# Minibinder mutants against a phosphotyrosine protein phosphatase I domain

The target was a phosphotyrosine protein phosphatase I domain-containing protein from Actinomycetota.

Target sequence: MTEPREIVVVCYGNICRSPMGEVLLQRALDERLGEGAILVTSAGIGADDGRPPSQGTIKAMAARGIDLRFTRSTYLTAAHAARAWRLYCMEQYQMDRVRALLDEHPERVMLLDGEEVPDPIGSGQQIYDEVALQIERLLPAVVDDIARAISAEEAPV

Starting minibinder, the first template: RRIRRLDDPAARRRLVRAIERLIEAARRAGFSDANVRYVIRLERDVAYDGEISDAELETLEEIRAAV

Predicted starting complex, target first:
């Protein structure tokens, strides 16, 4: 099969943090593993479908050359969570709720490098920019861990 | 959350093919990789789960109008 592994980045509403995590992780994985080696998506444990990302998120990602104007929020379903090779949550309580959705292998639900990313909702642009910087700081370790996990799964006998 | 179920395999295949065409049109129209991946995610939801919400379908129509 030619279908890539899927990683889902999860927050509550899928309008602030997880859209950032999705596109920044996708870019980092494309650079490390090759274009399209992993599909990164995002969803929210309490999202309404079809909402645009917050303006703070749109601006923070536009500053990085990433256009989010046509992305929309998506509710995290149990079926979507079950298809994921891994899920990365922004907060511990989100991780606990996603793990409760899964029948098998709850260890695939994680935080970004073990760290919570605070919700910027209701804050000024500076806080959104700080969240983006925090995610970027965490990603090298996350990408390294992903690369090691894939190598271990595909190692010759 | 209002869900349309696609239990008819032919209806599911028709929607999947329509979304595939939209992905290609979005790429030709210069949509960012992030925007195209959103549409790919919806294709996978339809193909694997046979479900799509009304809000997600409305988003597909918005994208179609923008390409």
């Amino acid at each position: 099969m030619t279908e890539p592994r899927e990683i889902v980045v999860v927050c509550y509403g899928n309008i602030c943090r997880s859209p950032m995590g999705e596109v920044l992780l996708q870019r980092a994985l494309d650079e490390r593993l090759g274009e399209g080696a992993i599909l990164v998506t995002s969803a929210g444990i309490g999202a309404d479908d079809g909402r645009p990302p917050s303006q703070g998120t749109i601006k923070a990602m536009a500053a990085r050359g990433i256009d989010l104007r046509f992305t929309r929020s998506t509710y995290l379903t149990a079926a979507h969570a079950a298809r994921a090779w891994r899920l990365y949550c922004m907060e511990q309580y989100q991780m606990d709720r996603v793990r409760a959705l899964l029948d098998e292998h709850p260890e695939r639900v994680m935080l970004l490098d073990g760290e919570e990313v605070p919700d910027p909702i209701g804050s000024g642009q500076q806080i959104y920019d700080e969240v983006a910087l925090q995610i970027e700081r965490l990603l090298p370790a996350v990408v390294d861990d992903i690369a090691r996990a894939i190598s271990a799964e595909e190692a010759p006998v | 959350r209002r869900i349309r179920r696609l239990d008819d395999p032919a209806a599911r295949r028709r929607l999947v093919r329509a979304i595939e065409r939209l992905i290609e049109a979005a790429r030709r129209a210069g949509f960012s990789d992030a925007n195209v991946r959103y549409v790919i995610r919806l294709e996978r939801d339809v193909a694997y789960d046979g479900e799509i919400s009304d809000a997600e379908l409305e988003t597909l129509e918005e994208i179609r109008a923008a390409v």

All structures and outcomes here are computational predictions, and no effect on binding was measured by experiment.

## Mutant 1: D49E

Changing binder D49 to glutamate ranked worse than the template. In the template this aspartate, in helix 2, formed a salt bridge with target R83. Glutamate keeps the charge but carries it one methylene farther out, which may have suited the pairing less well. The mutant could not be placed reliably on the target, so its contacts were unknown.

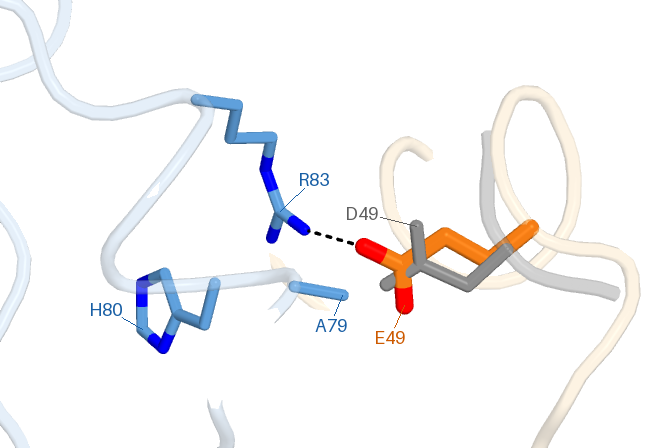
Binder D49E near target A79, H80 and R83, with the old side chain in gray, the new one in orange and target residues in blue. The close-ups each come from a single predicted structure, whose polar contacts are dashed; the text counts only contacts that most of the models share.

## Mutant 2: Y38A

Y38A was computed to be unfavorable. Binder Y38, in helix 2, had rested against target R72, and an aromatic ring offers a broad surface for an arginine side chain to lie along. Alanine removed the ring, and no dependable model of the complex emerged. The tyrosine probably helped to seat the helix, and it stayed in the template.

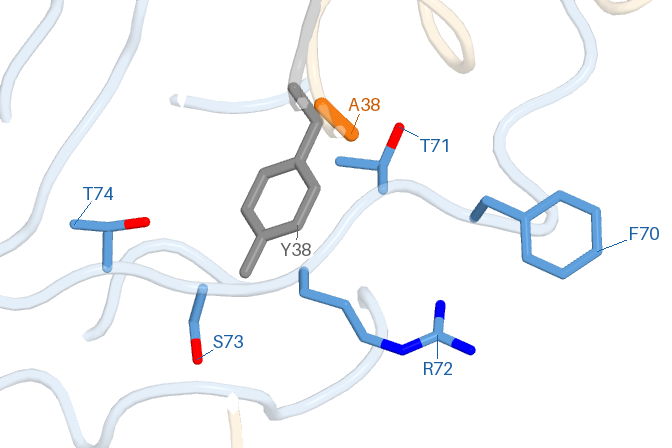
Binder Y38A beside the target stretch from F70 to T74.

## Mutant 3: A34V and E56Q

Together, A34V and E56Q were expected to enhance affinity greatly. In helix 2, binder A34 had only grazed target V23, I66, D67, L68 and T71, whereas the larger valine made a firm hydrophobic contact with V23. In helix 3, binder E56 had lain against target D49, pressing two negative charges together. The neutral glutamine only brushed target D49 and T74.

Better nonpolar packing and relief of repulsion were both plausible causes, and neither change was tested alone. The gain came although binder S32 and N35 lost hydrogen bonds to the backbone of target D67 and T71, respectively. This mutant became the template.

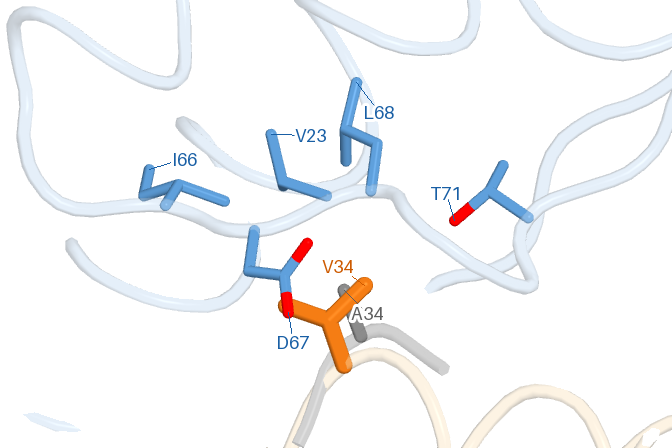
Binder A34V with target V23, I66, D67, L68 and T71.

## Mutant 4: D33L and A66N

The pair D33L and A66N underperformed the template in silico. Binder D33, in helix 2, had sat near the like-charged target E35, and leucine removed that repulsion but made hardly any contact of its own. In helix 3, binder N66 touched target F70 as alanine had. A polar amide may have been a poorer neighbor for that ring, or helix 2 may have missed its aspartate, but the contacts did not settle the cause. Neither change was kept.

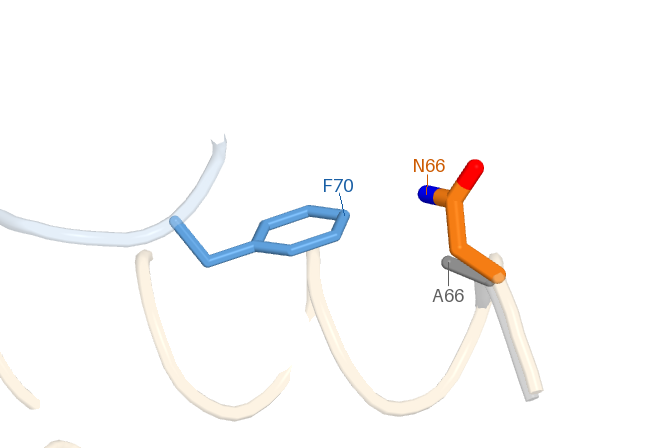
Binder A66N next to target F70.

## Mutant 5: R1V and Y38Q

Combining R1V with Y38Q ranked far worse. Binder R1, in the N-terminal loop, had formed a salt bridge with target D49 and leaned against target Y75, while binder Y38 had supported target R72. Valine has no charge and glutamine no ring, and the mutant's position on the target was too uncertain to interpret. The result agreed with Y38A, although the loss could not be divided between the two changes.

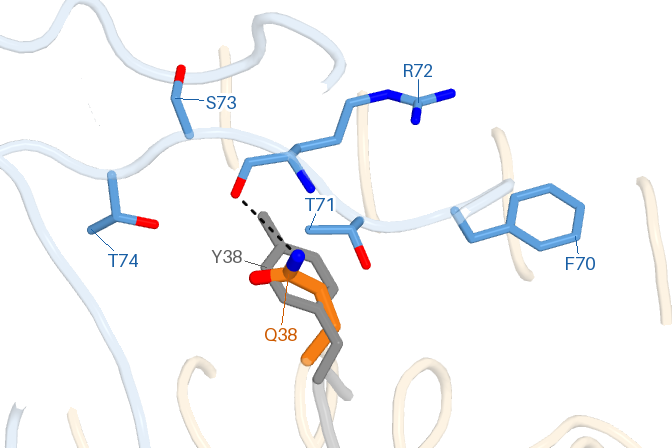
Binder Y38Q with target F70, T71, R72, S73 and T74.

## Mutant 6: N35A

On its own, N35A outperformed the template in silico. Binder N35, in helix 2, had contacted target F70 and hydrogen-bonded to its backbone. Alanine gave up the hydrogen bond but kept the contact. Alanine favors a helix more than asparagine does and brings no polar group to be buried beside a phenyl ring, and these advantages may have outweighed the lost bond. N35A was carried forward.

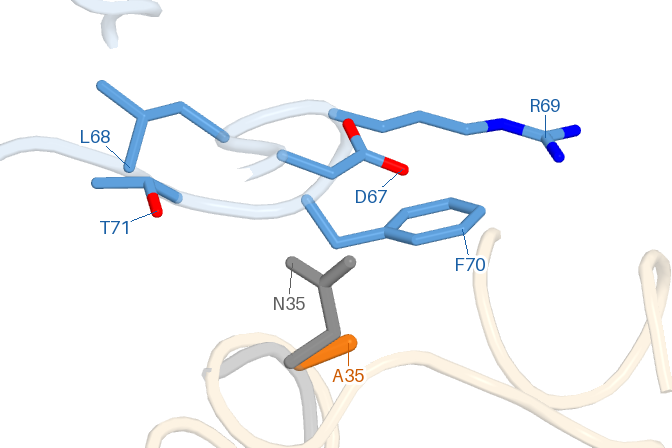
Binder N35A alongside target D67, L68, R69, F70 and T71.

## Mutant 7: D49E

Made in the updated template, D49E was expected to reduce affinity. Here binder D49 touched target A79 as well as pairing with target R83. This time the mutant's contacts could be read: glutamate stayed against A79 but lost the salt bridge. Together with mutant 1, this suggested that the length of the acid mattered along with its charge, so aspartate was retained.

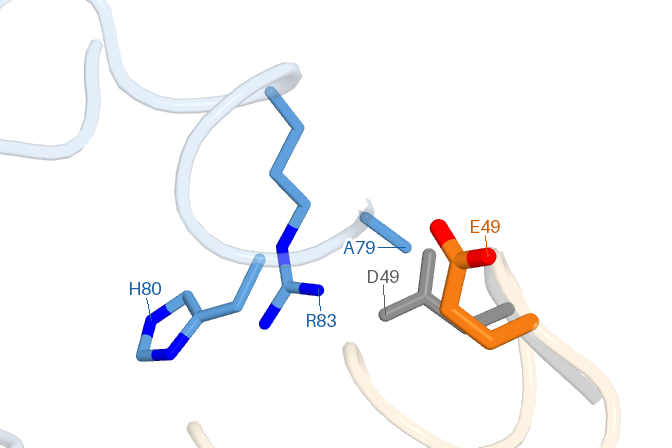
Binder D49E with target A79, H80 and R83.

## Mutant 8: E62F

Phenylalanine in place of binder E62 was computed to be unfavorable. The glutamate, in helix 3, had formed a salt bridge with target R72, and the new ring lay against target F70 instead. Binder I63 lost its own contact with F70, while binder Y48 gained one with target E3. The aromatic contact apparently did not repay the loss of a charge pair and the displacement of a neighbor, and the template was unchanged.

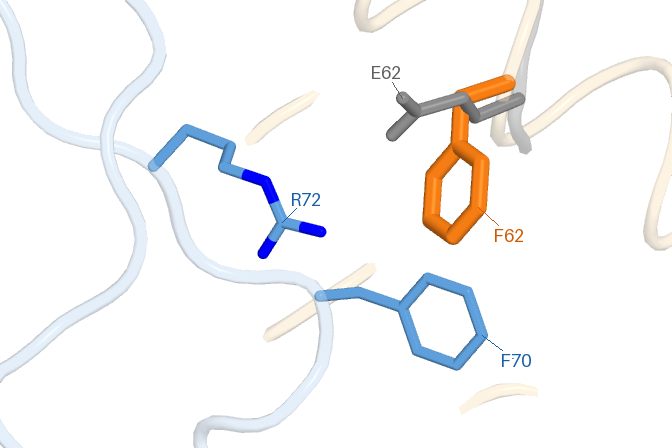
Binder E62F with target F70 and R72.

## Mutant 9: R44I and Q56P

The mutant carrying R44I and Q56P underperformed by a wide margin in silico. Binder R44, in helix 2, had made salt bridges with target E3 and E6 and contacted target L39, despite lying near the positive target R83. Isoleucine could not replace those charge pairs. Binder Q56 had only skimmed target D49 and T74, but proline there may have distorted helix 3. No trustworthy complex was predicted, and either change could have been responsible.

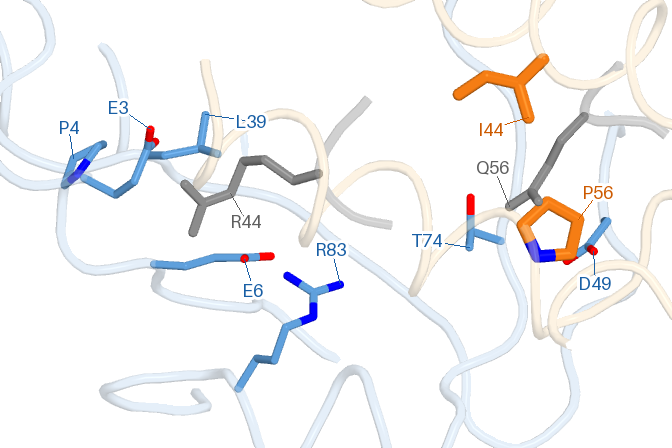
Binder R44I and Q56P, with the mutant laid onto the earlier design's pose, shown with target E3, P4, E6, L39, D49, T74 and R83.

## Mutant 10: A35L and E62A

A35L with E62A ranked worse than the template. Leucine at binder position 35 still met target F70, but alanine at position 62 lost the salt bridge to target R72 and made no lasting contact. Binder F31 and I63 both came away from F70, while binder V34 gained contacts with target L68 and T71, and binder R41 packed against target H80.

The leucine may have crowded its neighbors off the ring. The missing salt bridge, shared with E62F, was also a plausible cause. Both changes were dropped.

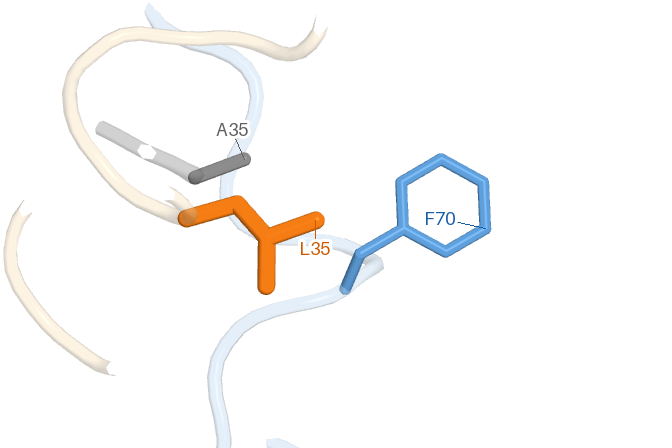
Binder A35L beside target F70.

## Mutant 11: I63V

I63V was expected to reduce affinity sharply. Binder position 63, in helix 3, touched target F70 with either side chain, but helix 2 shifted in the model. Binder V34 left target V23, A35 moved from target F70 to D67, and D33 drew away from target E35. Binder R37 picked up a salt bridge with target E22 and a contact with V23. The extra carbon of isoleucine seemed to help hold the arrangement around F70, and the new contacts did not compensate. I63 remained.

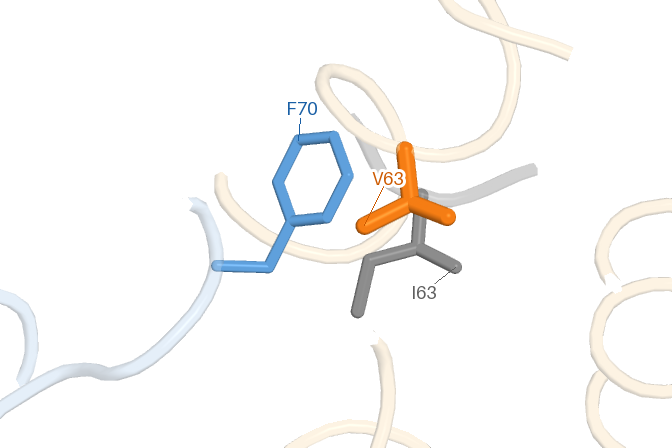
Binder I63V next to target F70.

## Mutant 12: R1L

R1L was computed to be unfavorable. The binder's N-terminal arginine had paired with target D49 and rested against target Y75, whereas leucine made no persistent contact. This single change suggested that a long, positive side chain was useful here and that hydrophobic bulk was no substitute. It was also consistent with R1V having contributed to the loss in mutant 5.

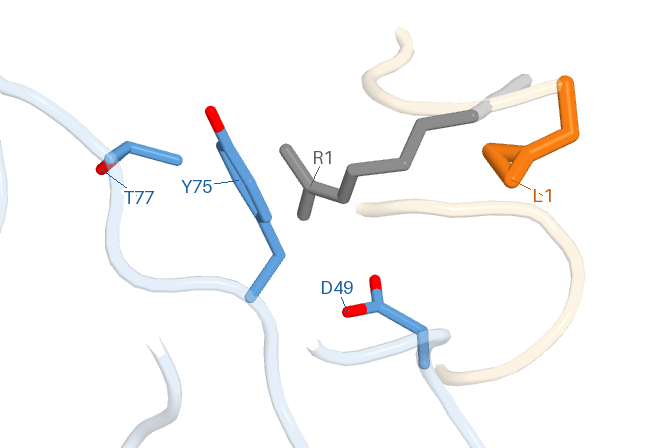
Binder R1L with target D49, Y75 and T77.

## Mutant 13: I40P

Proline at binder I40 ranked far worse. The isoleucine had only a marginal contact with target L39, and proline had none that lasted. However, position 40 lay within helix 2, where proline removes a backbone hydrogen-bond donor and tends to introduce a kink. Binder V34 lost target V23, A35 lost target F70, D33 moved away from target E35, and F31 gained target R69. A disturbed helix was therefore a likelier explanation than the small local loss.

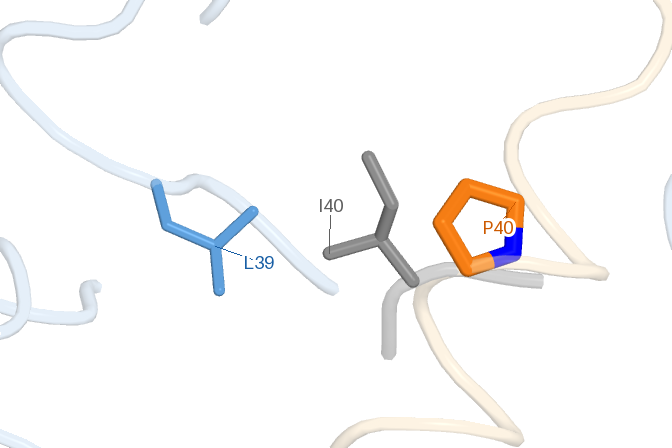
Binder I40P near target L39.

## Mutant 14: A11D and F31P

A11D and F31P together were expected to reduce affinity substantially. Binder position 11, in helix 1, stayed clear of the target as either residue, and loop position 31 touched target F70 as either phenylalanine or proline. The contacts thus did not explain the result. Aspartate may have destabilized helix 1, or proline may have constrained the loop leading into helix 2. Neither change was adopted.

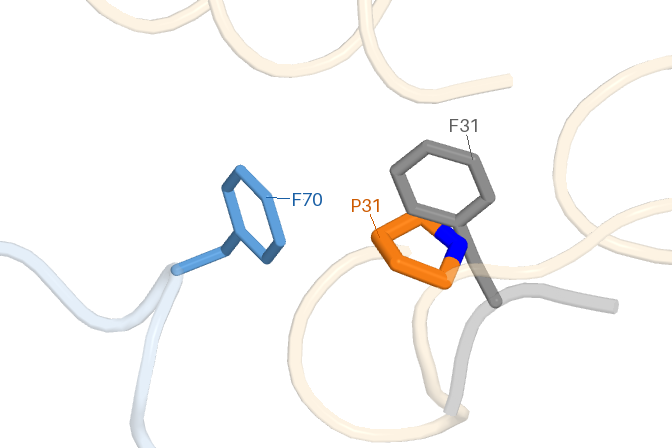
Binder F31P beside target F70.

## Mutant 15: F31L and A47R

F31L combined with A47R outperformed the template in silico. Leucine preserved the binder loop's contact with target F70, perhaps fitting more easily than a second ring. In helix 2, binder A47 had made no stable contact, and arginine reached just to target E3. A positive charge could suit that acidic region, although no salt bridge appeared. With such small differences in contacts, the gain could not be assigned to either change, and both entered the template.

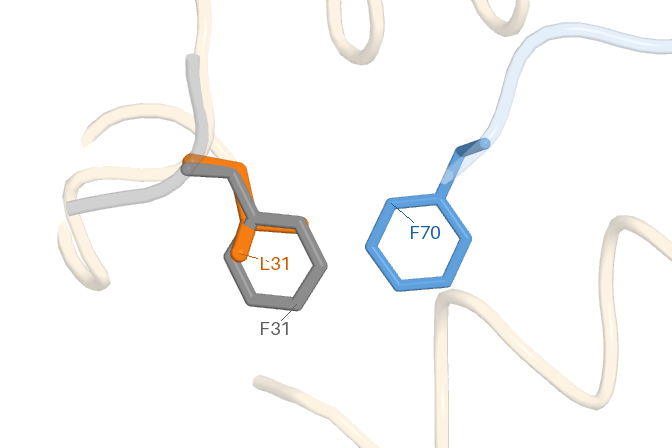
Binder F31L next to target F70.

## Mutant 16: A55I

Enlarging binder A55 to isoleucine ranked worse. Both side chains, in helix 3, lay against target D49. In the mutant, binder Q56 also settled against that aspartate and binder E62 touched target F70, so added contacts did not mean a better result. A bulky, branched hydrophobic group may have been a poor neighbor for the carboxylate, and alanine was kept.

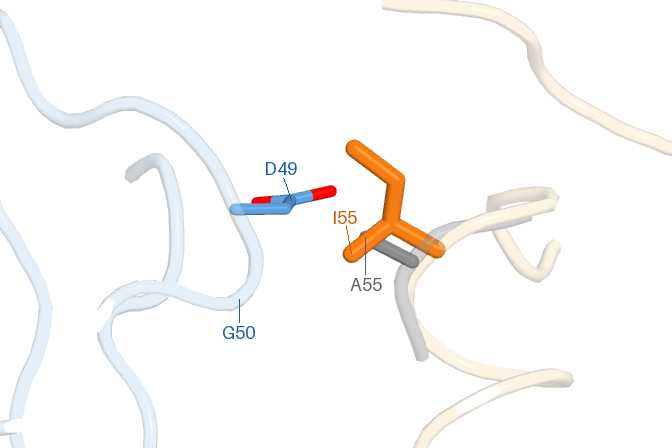
Binder A55I with target D49 and G50.

## The resulting design

Mutant 15 was the best design overall. It carried F31L, A34V, N35A, A47R and E56Q, ranked far better than the start, and had a confidently predicted interface.

Final sequence: RRIRRLDDPAARRRLVRAIERLIEAARRAGLSDVAVRYVIRLERDVRYDGEISDAQLETLEEIRAAV

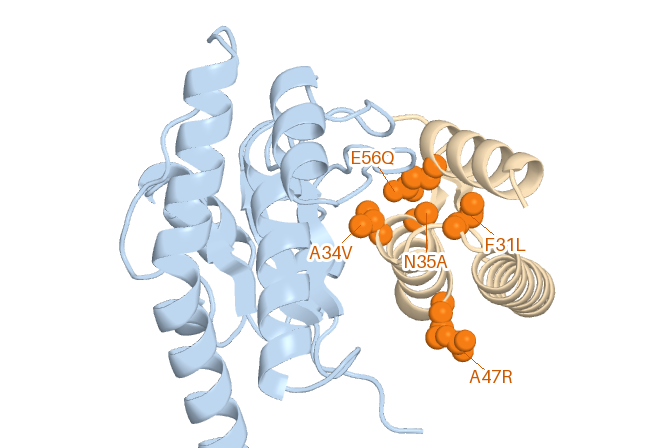
The whole final complex, with the target in pale blue, the binder in pale orange and side chains that differ from the start as orange spheres.

## What the predictions favored

The predictions favored a close-fitting nonpolar group around target F70, formed by binder L31, A35, I63 and A66, with V34 nearby against target V23. Alanine was preferred to asparagine at position 35, and isoleucine strongly to valine at 63. Support for L31 and V34 came only from paired changes.

Around this patch, the models favored complementary charges: binder R1 for target D49, E62 for target R72, and the short acid D49 for target R83. Binder Y38 supplied an aromatic surface for R72. Binder R44 paired with target E3 and E6, though it was never changed alone. Binder R41, hydrogen-bonded to target S42, T74 and H80, and binder D45, paired with target R83, also carried the modelled interface but went untested.

Facing target D49, the preferred design had a small residue at binder position 55 and a neutral one at 56. The predictions argued against trading salt bridges for hydrophobic side chains, removing the ring at 38, lengthening the acid at binder position 49, and introducing proline, most clearly within helix 2.